# Mutating an antibody Fv against a bacterial MIP18 family-like protein

The starting design is an antibody Fv whose heavy chain (HC) and light chain (LC) sit mainly against surface loops of a bacterial MIP18 family-like domain-containing protein.

Target sequence: MTTEKQGAGSNPRVLDALRQVVDPELGINIVDLGLVYDSDVRDGLVHVRMTMTTPACPMEELLMEMVHSAILRELPEARSVDVDLVWDPAWNPEMMSPAAKAQLGRT

Starting design: VH: EVQLVQSGAEVKKPGSSVKVSCKASGGSFSNSYVSWVRQAPGQGLEWMGGIIPILGVANYAQKFQGRVTITADESTSTAYMELSSLRSEDTAVYYCARYTADSKEGELVSWGQGTLVTVSS VL: NFMLTQPHSVSESPGKTVTISCTRSSGSIKRGYVYWYQQRPGSAPTTVIYRNDKRPSGVPDRFSGSIDSSSNSASLTISGLKTEDEADYYCQSSDSSRREAVFGGGTKLTVL

Predicted starting complex, target first:
């Protein structure tokens, strides 16, 4: 698995789309960074709950736009895509996958 | 509950550099965003750049690209802003601000007390 | 990139309500969260609104923030004005395409 904390009801196609969304500063996809808390698809309605490593960083809206675009590309049958930026629980570095931690040389 | 304490006022000559520190106490430093903002006398707030200390990722306003360097030291919970090739129009109060996600409060935002940097011959 | 335009000054009497606007010049105001800061003379700024409409702990509920897509603006509303509310107020948003934060020019609020 690419993260240790994936929400119940995660959708594999949505997760695959989200693995294509790469943080432009880090070069690591947002699933491996542990930013995706939940993904759900019901009757063409896609809902994603995700977070950021910090609030107020100027990149927030860029990543949300990339998420939206990646989902529409992977699931063109989607009738709506709702991406919620949430702050509970607060992100922490232990949410990163082992591969992401290794790539950053962090622990 | 989070406190940011900045280094003291400085008087500098044109052409020199200044490095202002911003030490955080309370709360997590490493996965916060530390922003640097300046205010010239009688003027508004102007964003200079910021850093995410855990990631080592800094970003800068285009106006300051090439003259400003923002760094962080996680072991001392201190962010630094260094501005080079100083000119008289760089005379300002320099502030740090720290943004931290909080599960209970949603977001905590704290400002340092400000550091006056005066550039005069 | 874009600008955030605020009125230079506003004034109102104690007990009344004032609204300070923050208009984004290009692109949607909804593309970035809006923050509002209060700065009293001689002091560092403090945050009165974060992420459009949320109040930090300790900020009175007479401070509120809102977004209006039709005018492409954010607003800070202060009801029940008190003399202690006399300050400069700044809005801030992000230009994520340029990876920069943008401040409005500031508004001086006078409570007469």
């Amino acid at each position: 698995m690419t993260t240790e904390k994936q929400g119940a009801g995660s959708n594999p196609r949505v997760l695959d789309a989200l693995r294509q969304v790469v943080d432009p500063e880090l070069g690591i996809n947002i699933v491996d960074l542990g930013l995706v808390y939940d993904s759900d698809v019901r009757d063409g309605l896609v809902h994603v709950r995700m977070t950021m490593t910090t609030p107020a960083c100027p990149m927030e809206e860029l990543l949300m736009e990339m998420v939206h675009s990646a989902i529409l590309r992977e699931l063109p049958e989607a009738r709506s895509v709702d991406v919620d930026l949430v702050w509970d629980p607060a992100w922490n570095p232990e949410m990163m996958s082992p591969a992401a931690k290794a790539q950053l040389g962090r622990t | 509950e989070v406190q940011l304490v900045q280094s003291g006022a400085e008087v500098k000559k044109p052409g020199s550099s200044v490095k202002v520190s911003c030490k955080a106490s309370g709360g997590s430093f490493s996965n916060s965003y530390v922003s640097w903002v300046r205010q010239a006398p009688g003027q508004g707030l102007e964003w200079m750049g910021g850093i995410i200390p855990i990631l080592g990722v800094a970003n800068y306003a285009q106006k300051f690209q090439g003259r400003v360097t923002i760094t962080a030291d996680e072991s001392t919970s201190t962010a630094y802003m260094e501005l080079s090739s100083l000119r008289s129009e760089d005379t300002a109060v320099y502030y740090c601000a720290r943004y931290t996600a909080d599960s209970k409060e949603g977001e905590l935002v704290s400002w340092g007390q400000g550091t006056l940097v005066t550039v005069s011959s | 990139n874009f600008m955030l335009t605020q009125p230079h000054s506003v004034s109102e009497s104690p007990g009344k309500t004032v609204t300070i606007s923050c208009t984004r010049s290009s692109g949607s105001i909804k593309r970035g969260y809006v923050y509002w800061y209060q700065q009293r003379p001689g002091s560092a700024p403090t945050t009165v609104i974060y992420r459009n409409d949320k109040r930090p702990s300790g900020v009175p509920d007479r401070f509120s923030g809102s977004i209006d897509s039709s005018s492409n603006s954010a607003s800070l509303t202060i009801s029940g004005l008190k003399t202690e509310d006399e300050a400069d107020y700044y809005c801030q948003s992000s230009d994520s395409s340029r990876r920069e934060a943008v401040f409005g020019g500031g508004t001086k609020l006078t409570v007469l």

At the centre is the target loop from Thr54 to Pro58, surrounded by HC Tyr33, Tyr99 and Glu107 and LC Tyr35 and Ser94. On its flanks, LC Arg51 rests against target Trp87, while LC Arg31 and Arg99 form salt bridges with target Glu65 and Glu25, respectively. Numbering is sequential along each chain.

All structures and outcomes here are computed predictions, with nothing measured in a laboratory. Each candidate is compared with the current lead, initially the starting design.

## LC Tyr35Lys

LC Tyr35Lys is predicted to bind worse. The CDR-L1 tyrosine lies against target Ala56, whereas the mutant cannot be placed reliably. A flexible, charged lysine is probably a poor substitute for a ring beside this small nonpolar residue.

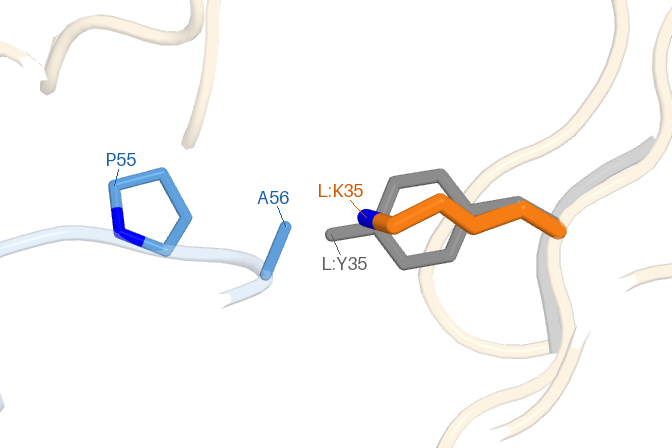
LC Tyr35Lys is overlaid on the earlier pose near target Pro55 and Ala56, with the old side chain gray, the new one orange and the target blue. Here and below, any dashes link polar atoms that lie close in one sampled model; the discussion ignores those that don't recur across predictions.

## HC Asp102Val

With HC Asp102Val, the Fv is predicted to bind worse. This CDR-H3 aspartate has no consistent partner on the target and the mutant's position is uncertain, so contacts do not explain the loss.

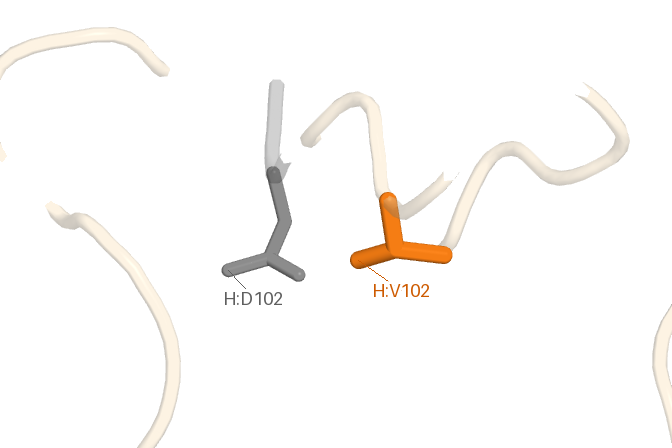
HC Asp102Val is shown with no target residue near enough to draw.

## HC Glu105Gly

HC Glu105Gly, also in CDR-H3, is predicted to bind worse. The glutamate has no stable target contact to lose, and the candidate finds no dependable binding arrangement, leaving the cause open.

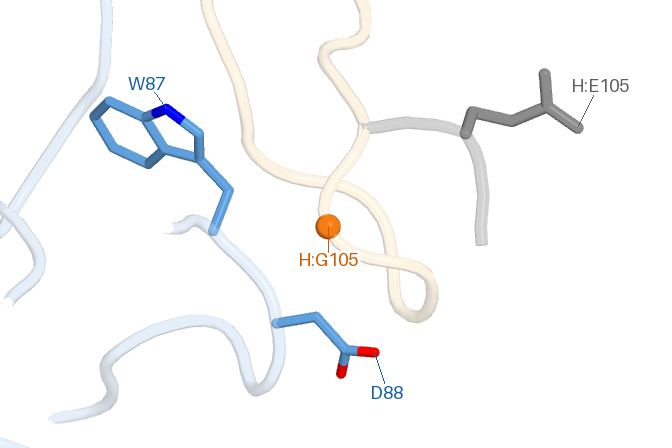
HC Glu105Gly is overlaid on the earlier pose near target Trp87 and Asp88.

## HC Thr100Asn, HC Ala101Ser and LC Asp95Thr

Together, HC Thr100Asn, HC Ala101Ser and LC Asp95Thr are predicted to bind worse. In the current lead, HC Ala101 nestles against target Pro55 and Trp87, HC Thr100 grazes that proline, and LC Asp95 in CDR-L3 has no regular partner. Extra polarity may suit these rings poorly, but the new complex is uncertain and no mutation is isolated.

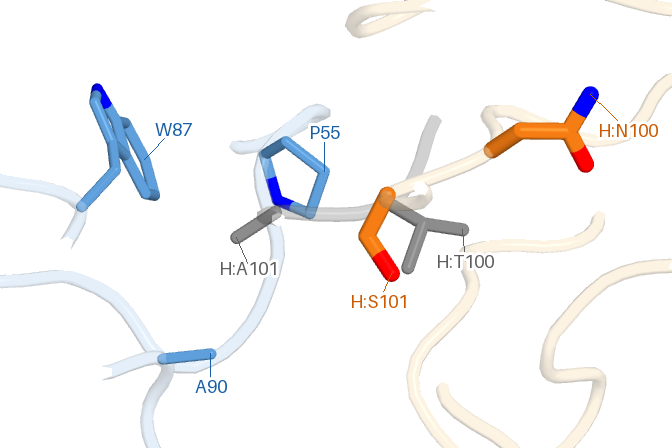
HC Ala101Ser and Thr100Asn appear with target Pro55, Trp87 and Ala90.

## HC Glu107Val

The HC Glu107Val candidate is predicted to bind worse. The CDR-H3 glutamate leans on target Pro55, and a shorter, branched valine may not reproduce that fit, although no trustworthy structure confirms this.

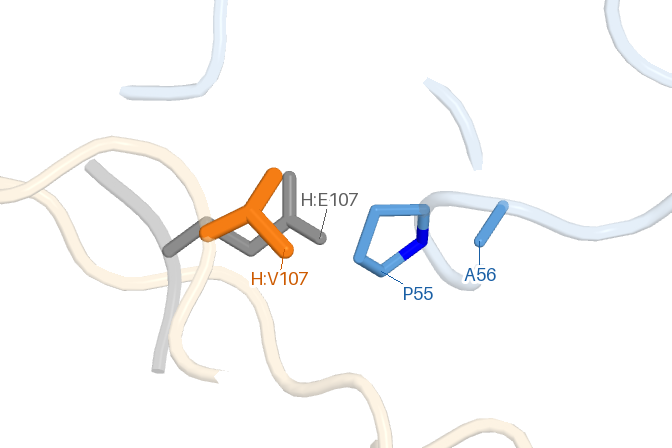
HC Glu107Val appears beside target Pro55 and Ala56.

## HC Glu107Asn

HC Glu107Asn is predicted to bind worse as well, again without a clear placement. Since polar and nonpolar replacements both lose, glutamate's reach toward target Pro55, or its charge, may be what matters.

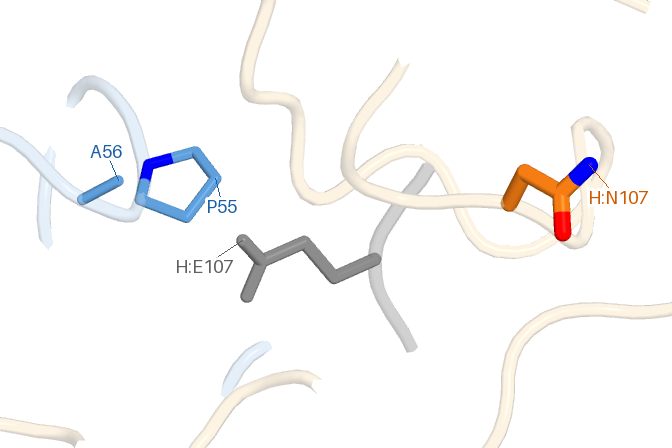
HC Glu107Asn is overlaid on the earlier pose beside target Pro55 and Ala56.

## LC Ala101Met

LC Ala101Met is predicted to bind better and becomes the current lead. The CDR-L3 alanine only brushes target Pro58, while methionine settles against target Ala56. Its long, flexible, nonpolar side chain plausibly fills space beside the central loop. The gain comes even though HC Tyr33 loses contact with target Ala56 and Cys57, and HC Trp47 with target Pro58.

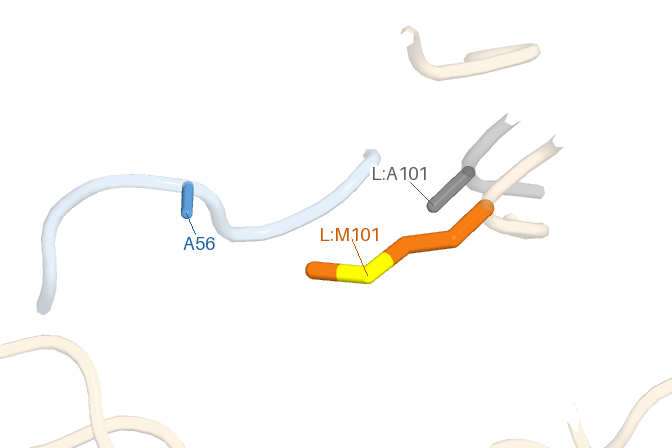
LC Ala101Met appears with target Ala56.

## HC Asn31Glu, HC Tyr33Leu and LC Arg31His

Combining HC Asn31Glu, HC Tyr33Leu and LC Arg31His gives a candidate predicted to bind far worse. In the current lead's CDR-H1, HC Asn31 hydrogen-bonds to the backbone of target Trp91, and HC Tyr33 covers target Thr54 and Pro58. LC Arg31 forms salt bridges with target Glu61 and Glu65, which a shorter, mostly neutral histidine is unlikely to keep. The mutant complex is unresolved, and any of these changes could contribute.

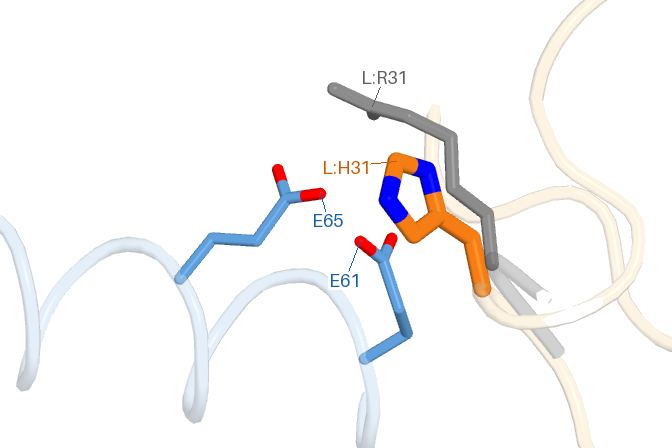
LC Arg31His is overlaid on the earlier pose near target Glu61 and Glu65.

## HC Glu105Gly with LC Met101 present

Applied to the current lead, HC Glu105Gly is again predicted to bind worse. The glutamate still lacks a steady partner and the mutant's placement is doubtful, so the contacts offer no explanation.

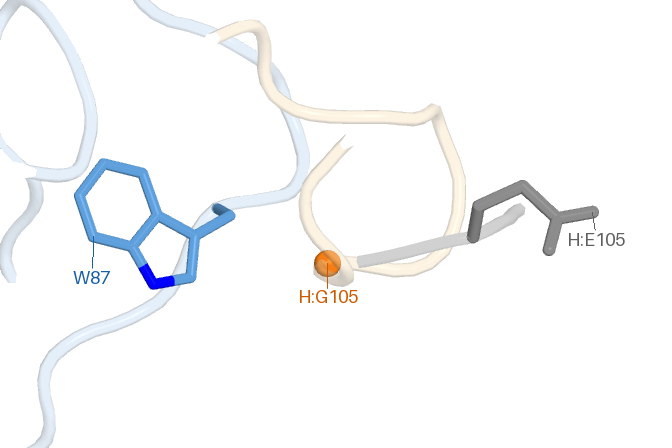
HC Glu105Gly is overlaid on the earlier pose near target Trp87.

## HC Asp102Val with LC Met101 present

On this background, HC Asp102Val is also predicted to bind worse. Neither side chain consistently reaches the target, but HC Tyr99 loses its contact with target Pro55, suggesting an indirect effect on the shape of CDR-H3.

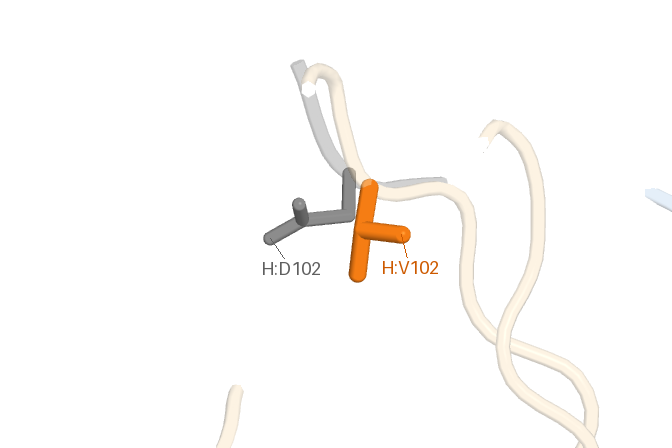
HC Asp102Val is shown with no target residue within drawing range.

## HC Asn31Tyr, HC Val57Arg and LC Arg99Leu

A candidate carrying HC Asn31Tyr, HC Val57Arg and LC Arg99Leu is predicted to bind far worse. It replaces the asparagine bonded to target Trp91, the CDR-H2 valine against target Glu25 and Leu26, and the CDR-L3 arginine against target Pro24, Glu25 and Met59. Leucine cannot preserve the salt bridge to target Glu25, but with simultaneous changes and no reliable structure, that is only one possible cause.

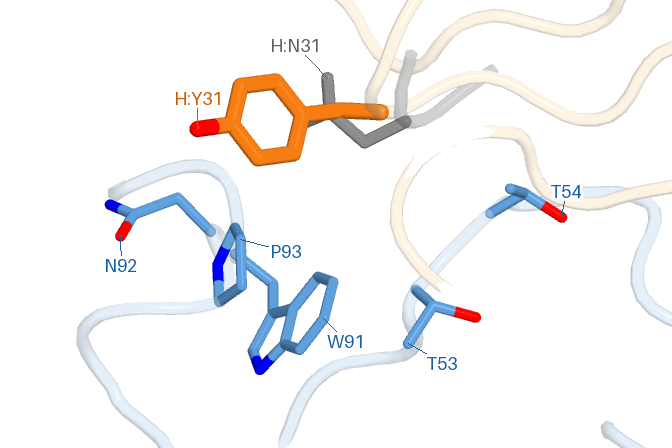
HC Asn31Tyr appears among target Thr53, Thr54, Trp91, Asn92 and Pro93.

## HC Val57Ile, HC Glu105Lys and LC Arg31Tyr

With HC Val57Ile, HC Glu105Lys and LC Arg31Tyr, the Fv is predicted to bind worse. The tyrosine merely skims target Glu61, giving up arginine's salt bridges. The isoleucine meets target Glu25 and Leu26 more loosely than valine does, and the lysine finds no lasting partner.

Elsewhere, HC Ile52 gains target Thr54, but HC Tyr99, LC Tyr35 and LC Arg99 lose target Pro55, Ala56 and Pro24, respectively. Lost charge pairing and a looser fit may both contribute.

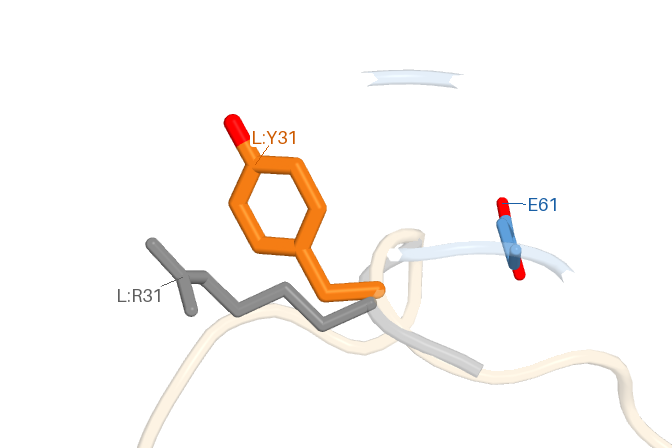
LC Arg31Tyr appears near target Glu61, with the old binder overlaid on the new pose.

## HC Tyr33Leu, HC Val57Thr and LC Gly32Asp

The combination of HC Tyr33Leu, HC Val57Thr and LC Gly32Asp is predicted to bind far worse. It removes the ring over target Thr54 and Pro58, adds polarity beside target Leu26, and puts an acid where glycine grazes target Glu61. Poorer packing and charge repulsion are plausible, though no convincing complex emerges to distinguish them.

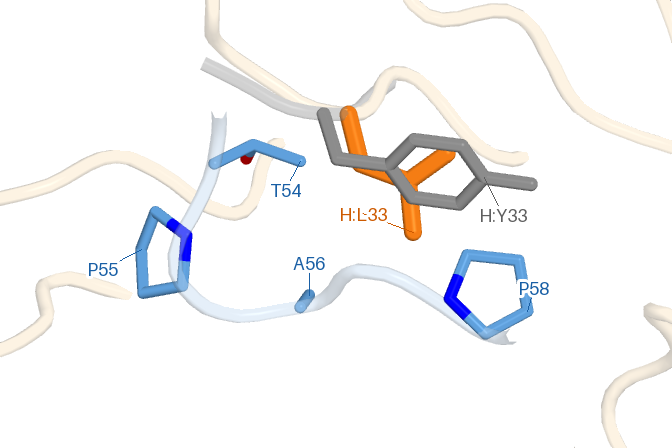
HC Tyr33Leu appears with target Thr54, Pro55, Ala56 and Pro58.

## HC Ser103Arg, LC Arg51Asp and LC Ser94Asn

HC Ser103Arg, LC Arg51Asp and LC Ser94Asn yield an Fv predicted to bind far worse. In the current lead, HC Ser103 lightly touches target Asp88, LC Arg51 in CDR-L2 lies on target Trp87, and LC Ser94 abuts target Pro58. Aspartate may be too short to cover the tryptophan, and asparagine may crowd the proline, but the new geometry is uncertain and the effects are inseparable.

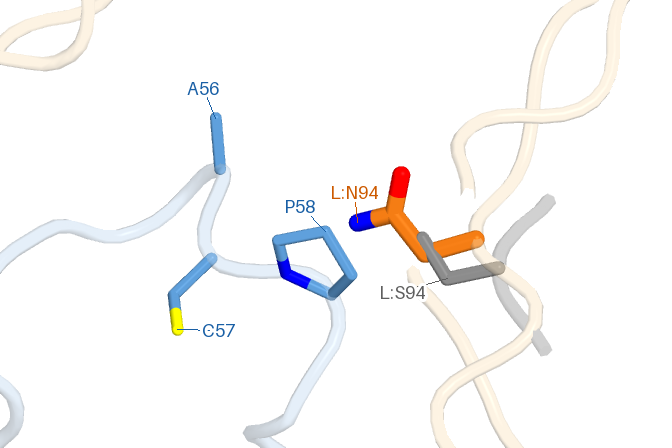
LC Ser94Asn appears beside target Ala56, Cys57 and Pro58.

## LC Lys30Asn

LC Lys30Asn is predicted to bind worse. The CDR-L1 lysine makes only glancing contact with target Glu61, and the mutant has no well-defined placement. Positive charge near this acidic helix may help even without a salt bridge.

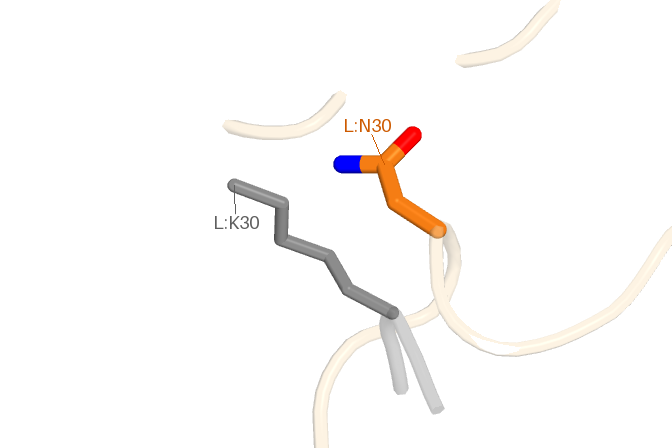
LC Lys30Asn is shown with no target residue close enough to include.

## HC Asn59Leu

The HC Asn59Leu candidate is predicted to bind better and is carried forward as the current lead. Where the CDR-H2 asparagine scarcely reaches target Pro58, leucine fits against both target Pro58 and Glu25. A nonpolar side chain probably better matches the proline ring and the carbon stem of the glutamate. HC Tyr33 also regains target Ala56 and Cys57, and HC Ile52 picks up target Thr54.

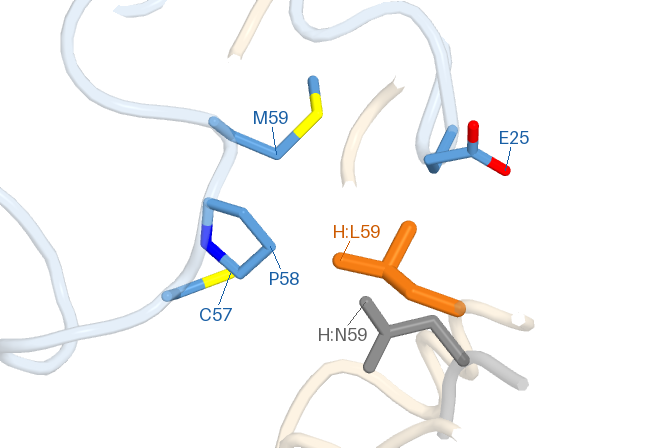
HC Asn59Leu appears with target Glu25, Cys57, Pro58 and Met59.

## HC Asp102Thr, LC Arg31Gly and LC Arg51Met

After HC Asp102Thr, LC Arg31Gly and LC Arg51Met, the Fv is predicted to bind far worse. Glycine removes the side chain bridging to target Glu61 and Glu65, methionine replaces the arginine on target Trp87, and threonine alters a marginal contact with target Ala90. Losing the arginines is a plausible cause, but the complex is poorly defined and individual effects are unknown.

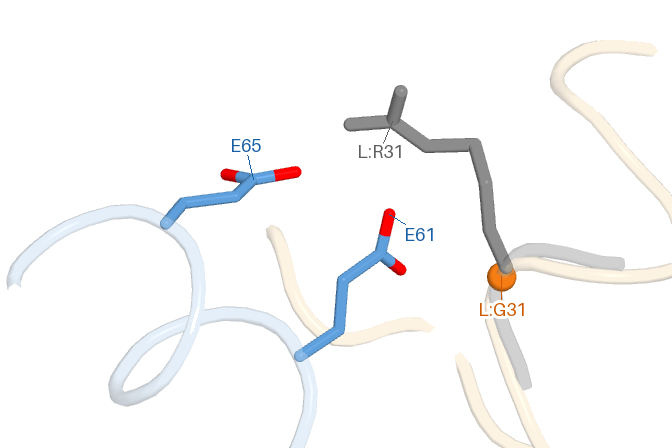
LC Arg31Gly is overlaid on the earlier pose near target Glu61 and Glu65.

## HC Pro53Val, HC Asp102Val and HC Glu105Gly

The candidate with HC Pro53Val, HC Asp102Val and HC Glu105Gly is predicted to bind better and becomes the current lead. HC position 53, in CDR-H2, has no stable target contact before or after. HC Val102 keeps a faint contact with target Ala90 and adds one with target Trp87, while HC Gly105 now brushes target Trp87 and Asp88. Meanwhile, HC Asn31, Ile52 and Leu55 lose their packing against target Trp91, Thr54 and Thr53, respectively.

These contacts do not explain the gain. Both CDR-H3 mutations lose when made singly on earlier leads, so their effect may depend on each other, on HC Val53 or on HC Leu59.

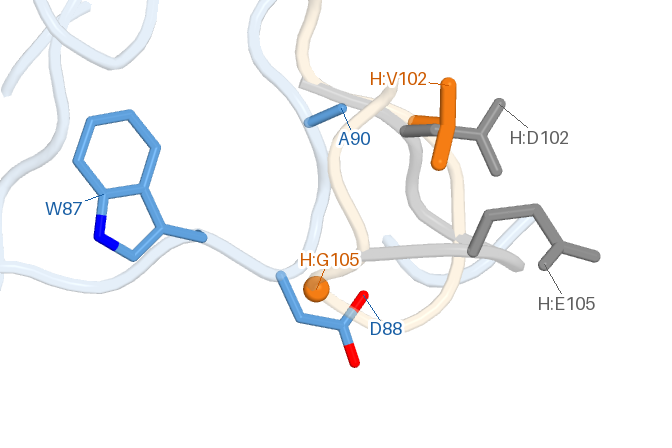
HC Asp102Val and Glu105Gly appear with target Trp87, Asp88 and Ala90.

## The final design and what the target favors

The best design overall carries LC Ala101Met with HC Pro53Val, Asn59Leu, Asp102Val and Glu105Gly. It is predicted to bind far better than the starting design, with moderate confidence in the modelled interface.

Final design: VH: EVQLVQSGAEVKKPGSSVKVSCKASGGSFSNSYVSWVRQAPGQGLEWMGGIIVILGVALYAQKFQGRVTITADESTSTAYMELSSLRSEDTAVYYCARYTAVSKGGELVSWGQGTLVTVSS VL: NFMLTQPHSVSESPGKTVTISCTRSSGSIKRGYVYWYQQRPGSAPTTVIYRNDKRPSGVPDRFSGSIDSSSNSASLTISGLKTEDEADYYCQSSDSSRREMVFGGGTKLTVL

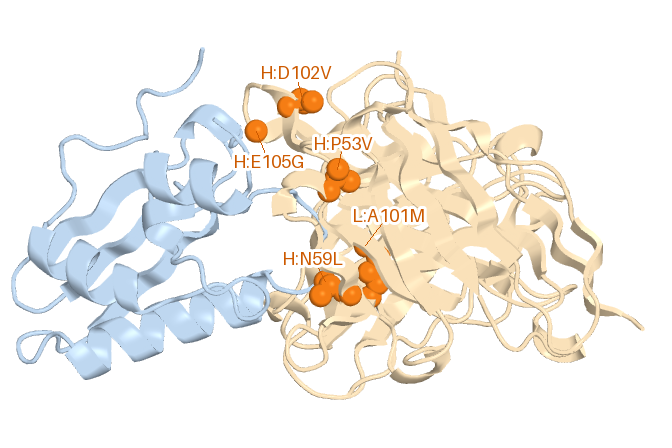
The final complex shows the target in pale blue, the binder in pale orange and the mutated side chains as orange spheres.

The predictions favor close, largely nonpolar packing around target Thr54 to Pro58. Aromatic HC Tyr33, Trp47 and Tyr99 line this loop alongside HC Leu59 and LC Met101, the replacements that each improve predicted binding on their own. Small residues at HC 101 and LC 94 and glutamate at HC 107 complete the fit, and tyrosine is preferred to lysine at LC 35.

Around that centre, the favored design pairs LC Arg31 with target Glu61 and Glu65, LC Arg99 with target Glu25, and HC Glu74 with target Arg106. LC Tyr33 and Arg51 cover target Trp87, while nonpolar HC Leu55 and Val57 meet target Leu26, and HC Ile54 meets target Trp91 and Pro93. Support for these positions comes from modelled contacts and combined mutations, so their individual importance is less certain.

The predictions argue against removing positive charge near the target's glutamates, replacing aromatic rings beside its central loop, or shortening HC Glu107. They favor HC Val102 and Gly105 only in the final combination, alongside HC Val53 and Leu59.